Recognition of an Omp19-like proteinase inhibitor domain by a helical minibinder

The most distinctive feature of this site is a phenylalanine in a target loop, an aromatic side chain on which several binder residues converge. The target is a Methylobacteriaceae protein annotated as an alkaline proteinase inhibitor/outer membrane lipoprotein Omp19 domain, and the sequence shown may be one domain of it. The binder is a 75-residue minibinder. Structures and binding outcomes alike are predictions computed from modelled complexes, not measurements.

Target sequence: MSLAGFVRAAGLALGLAASAAEAGLSDYQGAWLLSGRGCAEVYSSSGKGTAFKTPLDIFAPAFVISGKQLRTPMASCRIRSIRPVGDRQRLVLDCANGVAANDVTVLLATAPNGALRRYYSDQDPTGVDYQRCAK

Starting binder: NEELVRRMLEYFRFWLGYPGSPEDRREVRRIVERAVEENAEDEEQEFTPEEIERIFRQAERAIARFLRRRRRERQ

That phenylalanine is the target's Phe59. In the starting model, binder Leu4, Arg7, Met8 and Tyr11 on helix 1 and Ile52 on helix 3 all touch it. Arg7 also forms a salt bridge with target Asp57. Further along helix 1, binder Trp15 covers target Ala62, Phe63, Thr72 and Tyr130. On helix 3, binder Glu53, Phe56 and Arg57 meet target Met74. Each round below changes the best design so far and is compared with it.

Round 1. The replacements are p.Leu16Val, in the loop after helix 1, and p.Ile52Val, on helix 3. Computed binding is essentially unchanged, and the starting design is kept. Val52 still rests on target Ile58 and Phe59, as Ile52 did. Leu16 only grazes target Val104, whereas Val16 settles against target Val99. Arg57 loses its side-chain hydrogen bond to the backbone of target Met74. Both replacements keep a greasy side chain, which may be why so little changes.

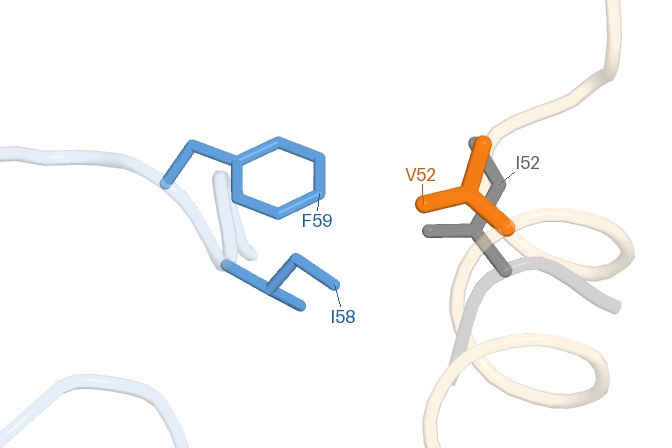
Close-up of p.Ile52Val beside target Ile58 and Phe59, with the old side chain gray, the new one orange and the target's residues blue. The close-ups each come from a single predicted structure, whose polar contacts are dashed; the description keeps to bonds found in a majority of the models.

Round 2. Here p.Met8Leu on helix 1 is paired with p.Arg57Glu on helix 3. The pair is expected to hurt, so it is not carried forward. Met8 lies on target Phe59; Arg57 lies on target Met74 and hydrogen-bonds to its backbone. The new complex is not placed reliably, so its contacts cannot be read. Glu57 is shorter than arginine and reverses its charge, a plausible source of trouble, but the two replacements are not separated.

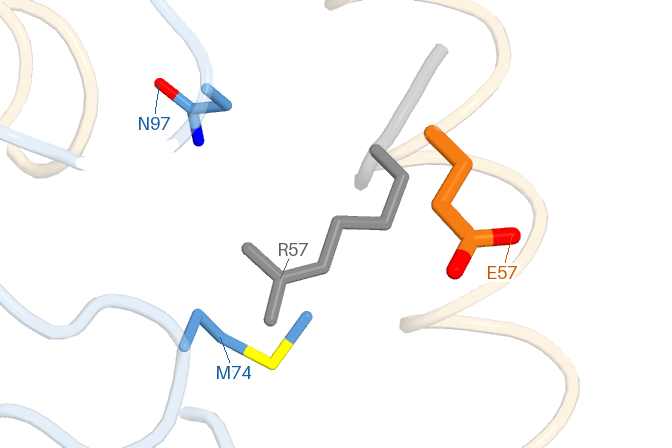
Close-up of p.Arg57Glu near target Met74 and Asn97.

Round 3. Four replacements arrive together: p.Tyr11Thr and p.Trp15Asn on helix 1, p.Phe56Gly and p.Arg68Trp on helix 3. Computed binding goes down, and the best design so far stands. Before the change, Tyr11 covers target Phe59 and Met74 and hydrogen-bonds to Thr72, Trp15 spans target Ala62, Phe63, Thr72 and Tyr130, and Phe56 meets Met74. Arg68 only brushes target Ala101 and Asn102. Again the new model gives no dependable placement. Three aromatic side chains disappear from the interface at once, probably a costly loss, though no single one can be blamed.

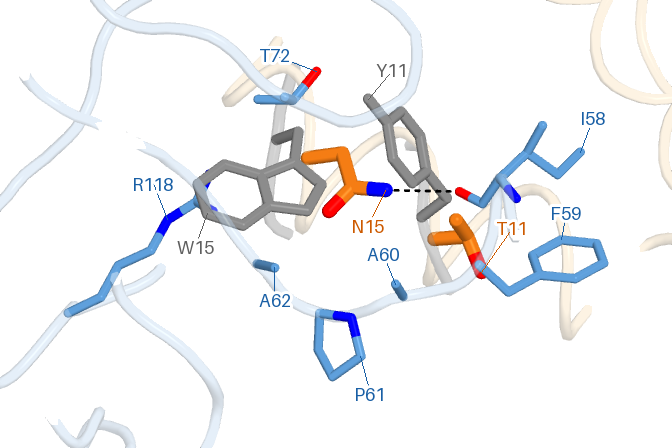
Close-up of p.Trp15Asn and p.Tyr11Thr among target Ile58, Phe59, Ala60, Pro61, Ala62, Thr72 and Arg118.

Round 4. The single replacement is p.Arg71Lys, near the end of helix 3. It leaves computed binding about level and is not adopted. Arg71 lightly meets target Asn102; Lys71 lightly meets Ala101 instead. The positive charge is kept at a position with little contact to lose, which fits the flat result.

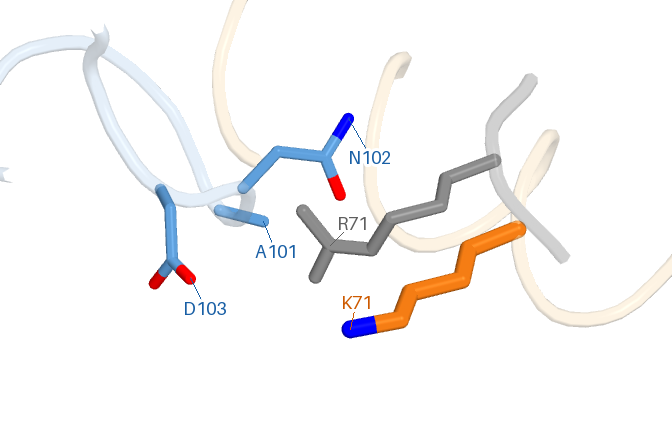
Close-up of p.Arg71Lys near target Ala101, Asn102 and Asp103.

Round 5. On helix 1, p.Phe14Gln is tried alone. Computed binding goes up, and the glutamine design becomes the best so far. Phe14 lies against target Tyr120, while its backbone hydrogen-bonds to Arg118. Gln14 makes only light contact with target Val104, Arg118 and Tyr120. The whole pose shifts: binder Pro49 gains target Pro55, and Arg57 loses its hydrogen bond to the Met74 backbone. A polar side chain may suit the surroundings of Arg118 and Tyr120, but the contacts themselves do not account for the gain.

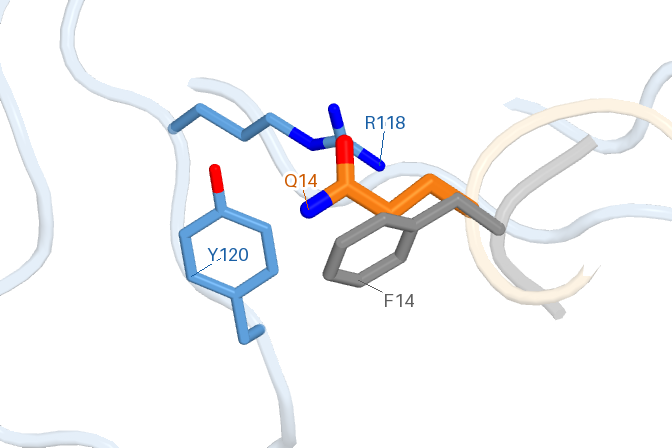
Close-up of p.Phe14Gln near target Arg118 and Tyr120, with the old binder laid onto the new pose.

Round 6. Next comes p.Phe56Val, on helix 3. This replacement is expected to hurt, and Phe56 stays. Phe56 rests on target Ile58 and Met74; Val56 touches both and adds Phe59. Tyr11 also gains Phe59, while binder Glu60 loses target Asn97. The contact list is no shorter, so the likelier cost is the smaller, non-aromatic side chain filling less of the space.

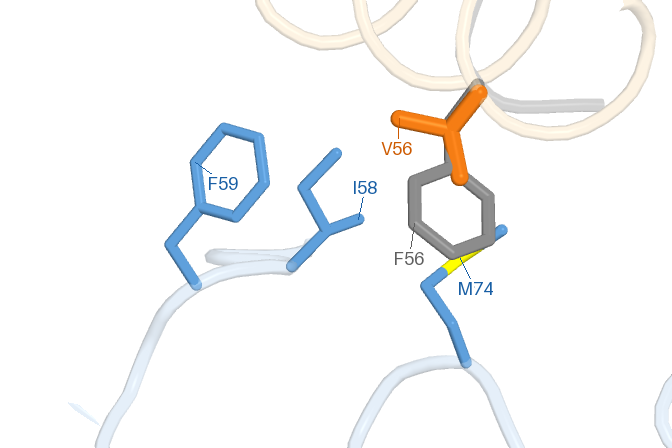
Close-up of p.Phe56Val near target Ile58, Phe59 and Met74.

Round 7. Two helix 3 positions change, p.Pro49Tyr and p.Glu60Phe. Computed binding falls, leaving the best design so far in place. Tyr49 still lies on target Pro55, Phe60 still lies on target Asn97, and Tyr11 even gains Phe59. Nothing in these contacts explains the drop, and the pair does not show which replacement causes it.

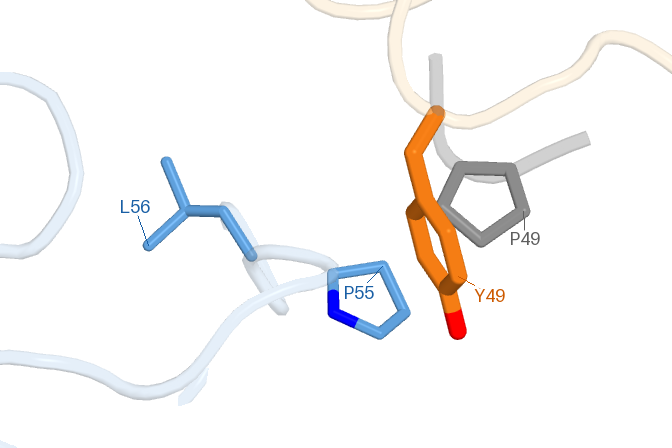
Close-up of p.Pro49Tyr near target Pro55 and Leu56.

Round 8. The set is p.Leu4Glu and p.Arg7Ile on helix 1, p.Leu16Tyr in the loop, and p.Ala64Ser on helix 3. Together they lower computed binding and are dropped. Several contacts actually grow: Tyr16 keeps target Ala75 and Asn97, adds Val99, and gains hydrogen bonds to the backbones of Met74 and Ala100, while Ser64 keeps Val99 and hydrogen-bonds to the Gly98 backbone. Ile7 stays on target Phe59. Leu4, however, lay firmly on Phe59, and Glu4 hardly meets it. A charged side chain is a poor match for an aromatic ring there, which may outweigh the gains.

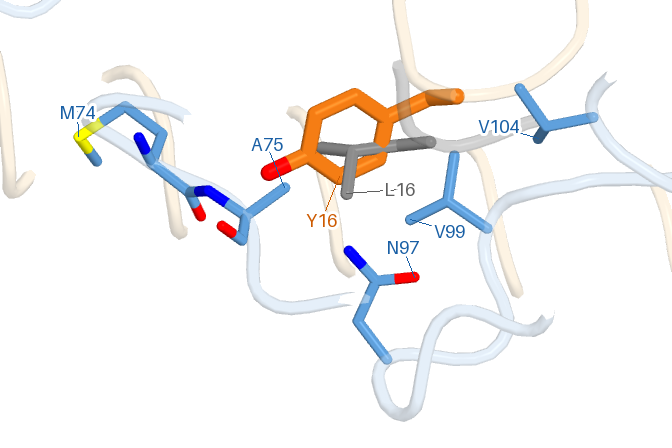
Close-up of p.Leu16Tyr near target Met74, Ala75, Asn97, Val99 and Val104.

Round 9. Tyrosine returns at the loop position in p.Leu16Tyr, now with p.Leu4Ile on helix 1 and p.Glu50Asn and p.Phe56Tyr on helix 3. The combination is again expected to hurt, and the best design so far is unchanged. Tyr16 once more reaches target Val99 and hydrogen-bonds to the Met74 backbone. Tyr56 keeps target Ile58 and Met74. Ile4 meets Phe59 only lightly, and Asn50 loses the Pro55 contact that Glu50 had. Weaker cover at these two places may contribute, but the causes remain mixed.

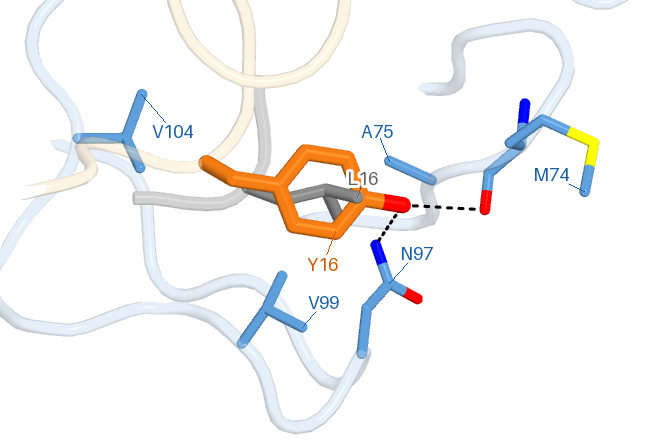
Close-up of p.Leu16Tyr, in its second combination, near target Met74, Ala75, Asn97, Val99 and Val104.

Round 10. The replacements are p.Gly17Asn, in the loop after helix 1, and p.Arg57Tyr, on helix 3. Computed binding rises, and both are carried forward. Gly17 skims target Asn102 and Val104; Asn17 lies properly on Val104. Arg57 meets target Met74, and Tyr57 covers Met74 and Val99. The pose shifts, bringing Tyr11 onto Phe59, Arg13 onto Tyr120, and the Gln14 backbone into a hydrogen bond with Arg118. Contacts from Pro49, Glu53 and Glu60 are lost. Broader aromatic cover at position 57 may help, but this round cannot divide the credit.

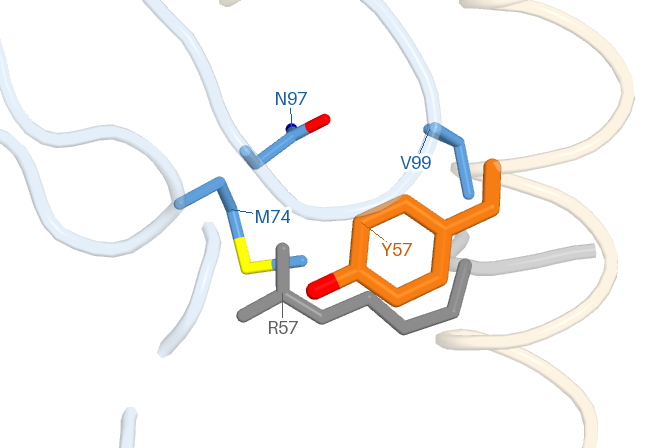
Close-up of p.Arg57Tyr near target Met74, Asn97 and Val99.

Round 11. Two arginines are replaced, p.Arg13Leu on helix 1 and p.Arg61Glu on helix 3. Computed binding drops steeply, so both arginines remain. Arg13 lies on target Tyr120, but Leu13 has no lasting contact. Arg61 lies on target Val99, while Glu61 only skims Val99 and Ala100. Tyr11 also loses Pro73, Met74 and its hydrogen bond to the Met74 backbone. Both new side chains are shorter than arginine and probably reach less of the target; their separate costs are unknown.

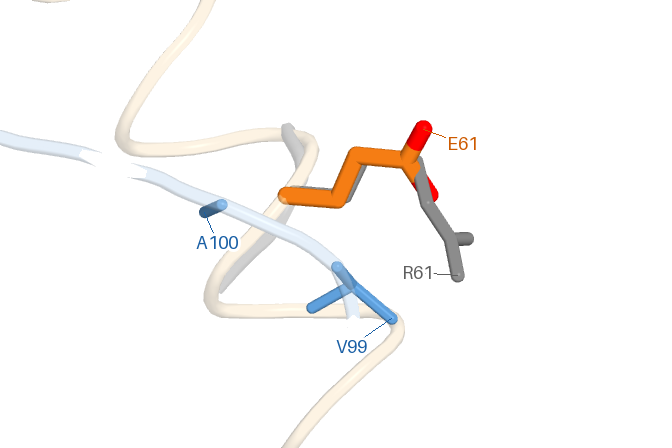
Close-up of p.Arg61Glu near target Val99 and Ala100.

Round 12. On helix 3, p.Glu60Phe is now tested by itself. It makes no clear difference to computed binding, and Glu60 is retained. Glu60 hydrogen-bonds to target Asn97 and touches Val99 and Ala100; Phe60 keeps only Ala100. Meanwhile Asn17 gains a side-chain hydrogen bond to the Thr105 backbone, Glu53 gains Met74, and Tyr11 loses Pro73. Gains and losses may roughly cancel.

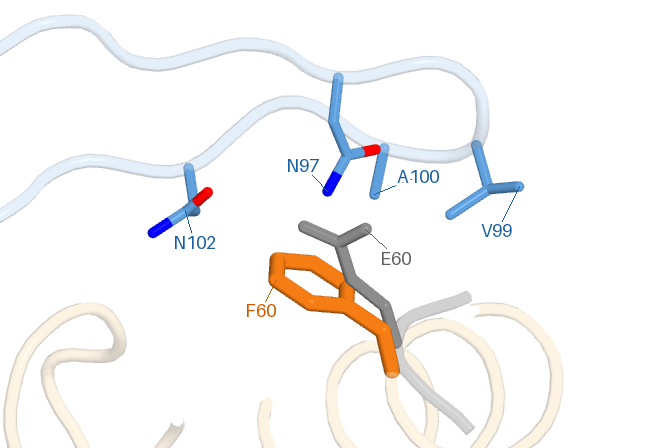
Close-up of p.Glu60Phe near target Asn97, Val99, Ala100 and Asn102.

Round 13. Helix 1 takes p.Trp15Val, and helix 3 takes p.Glu53Arg, p.Phe56Ile and p.Arg68Gln. The outcome is a large fall in computed binding, and none is kept. Trp15 covers target Phe63, Leu70, Thr72 and Arg118, with its backbone hydrogen-bonded to Asn102. Val15 merely touches Arg118 and Tyr130, in a different pose. By contrast, Arg53 gains Ile58 and a firmer Met74 contact, Ile56 keeps Met74 while exchanging Ile58 for Phe59, and position 68 has no lasting contact either way. Valine is far smaller than tryptophan, so lost cover at position 15 is a likely contributor, though not an isolated one.

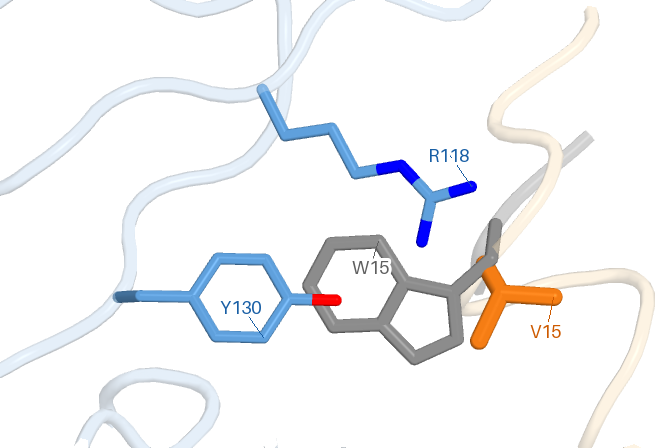
Close-up of p.Trp15Val near target Arg118 and Tyr130, with the old binder laid onto the new pose.

Round 14. This round joins p.Arg26Glu on helix 2 with p.Tyr57Arg on helix 3. Computed binding declines, and Tyr57 stays. Position 26 has no lasting target contact before or after. Arg57 hydrogen-bonds to the Met74 backbone and still touches Met74, but gives up Val99. The Trp15 backbone bond to Asn102 and the Glu60 bond to Asn97 also disappear. The lost aromatic cover on Val99 is a reasonable explanation, and evidently the new hydrogen bond is not enough.

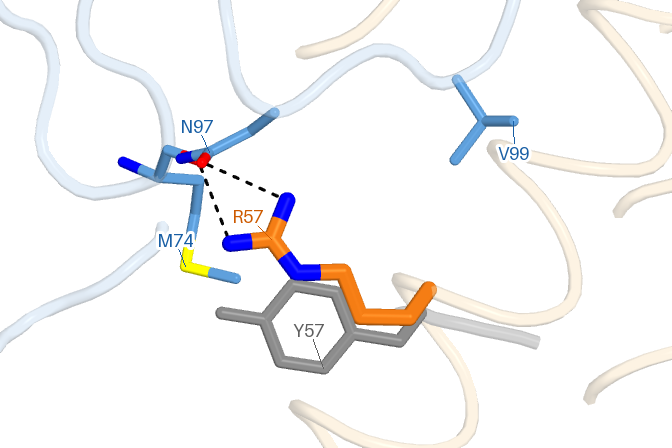
Close-up of p.Tyr57Arg near target Met74, Asn97 and Val99.

Round 15. The same position is probed alone with p.Tyr57Phe. Removing one hydroxyl is expected to hurt badly, and the best design so far keeps its tyrosine. Phe57 touches target Met74 but, like Arg57, no longer Val99. The Trp15 backbone bond to Asn102 is lost again, although Glu60 gains Asn97 and Arg71 hydrogen-bonds to Asn102. An aromatic ring alone is therefore insufficient here. The tyrosine's polar end probably matters, though no hydrogen bond from it to the target is seen.

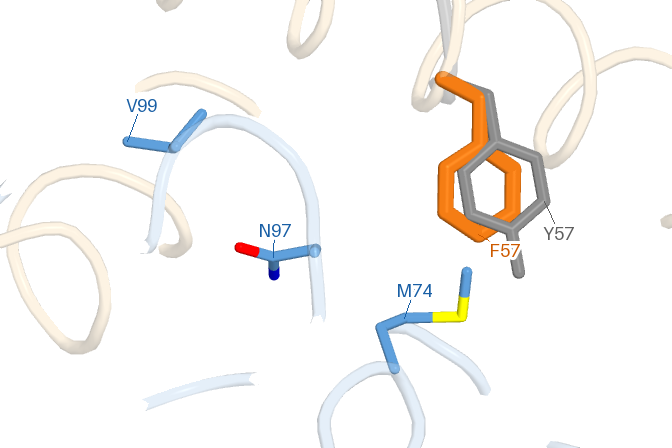
Close-up of p.Tyr57Phe near target Met74, Asn97 and Val99.

Round 16. Four replacements are combined: p.Arg7Lys on helix 1, with p.Glu60Phe, p.Ala64Leu and p.Arg71Lys on helix 3. Computed binding goes up, and all four are carried forward. Lys7 keeps target Phe59 but loses the salt bridge with Asp57. Phe60 covers Ala100 and Asn102, and Leu64 lies on Asn102 where Ala64 only skimmed Ala100. Asn17 hydrogen-bonds through its side chain to the backbones of Asp103 and Thr105, and Tyr57 adds Gly98. Position 71 stays out of contact. Larger nonpolar side chains at 60 and 64 may work together, but no variant isolates the source of the gain.

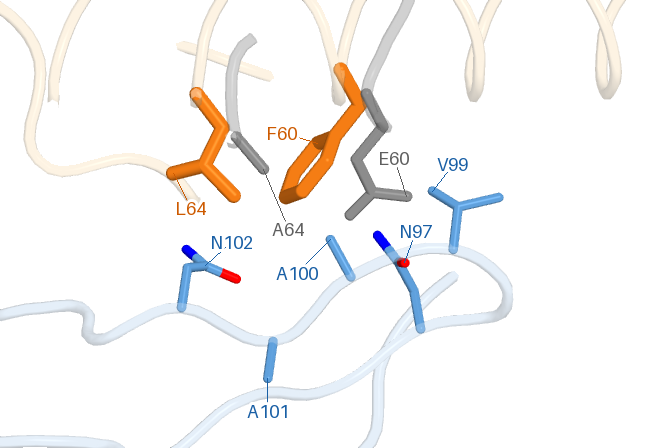
Close-up of p.Glu60Phe and p.Ala64Leu near target Asn97, Val99, Ala100, Ala101 and Asn102.

Round 17. The replacement is p.Glu43Pro, in the loop before helix 3. It is neutral in computed binding, and Glu43 remains. Neither side chain has a lasting contact with the target, which fits the lack of effect.

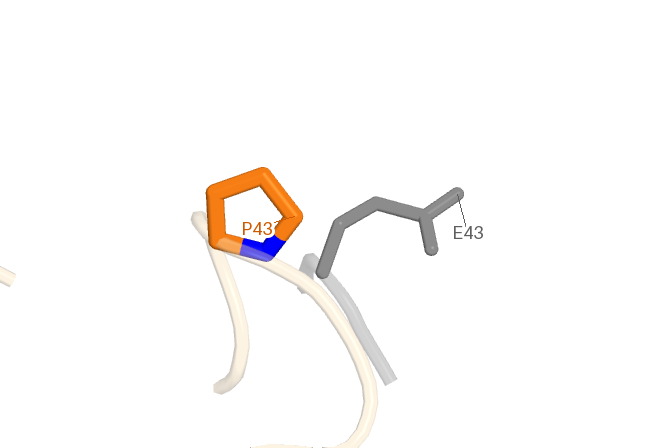
Close-up of p.Glu43Pro, with no target residue close enough to be drawn.

The overall best is the design from Round 16, predicted to bind far better than the starting one. It carries Lys7, Gln14, Asn17, Tyr57, Phe60, Leu64 and Lys71. Whether it binds in reality is unknown.

Final binder: NEELVRKMLEYFRQWLNYPGSPEDRREVRRIVERAVEENAEDEEQEFTPEEIERIFYQAFRAILRFLRRRKRERQ

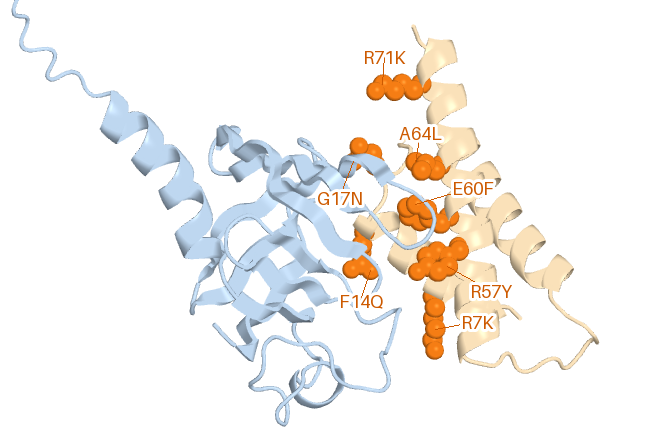
The whole final complex, target pale blue and binder pale orange, with the side chains that differ from the start shown as orange spheres.

What this target wants from a binder, as far as the predictions favor, is a greasy and aromatic face with polar groups at chosen points. Around target Phe59, they favor nonpolar side chains at binder positions 4, 8 and 52, with Tyr11 reaching on to Thr72 and Met74. Position 7 accepts lysine within a successful combination, so the salt bridge to Asp57 does not look essential. A glutamate at position 4 is best avoided, although its cost was never isolated.

Position 15 appears to need tryptophan's broad surface, since both combinations that remove it fare worse. Position 56 favors phenylalanine, and valine there is predicted to hurt on its own. The clearest lesson is at position 57, beside Met74 and Val99: tyrosine is favored, and phenylalanine alone is much worse. Arginine or glutamate there also appears only in losing combinations.

Near Arg118 and Tyr120, glutamine at position 14 is favored over phenylalanine. Asn17 suits the exposed backbone of Asp103 and Thr105, while Phe60 and Leu64 suit the Ala100 and Asn102 stretch, at least in combination. Long, positively charged arginines at 13 and 61 seem worth keeping. Tyrosine at position 16 adds contacts but appears only in losing combinations, a reminder that more contacts do not guarantee stronger predicted binding. Positions 43 and 71 matter little, so effort is better spent elsewhere.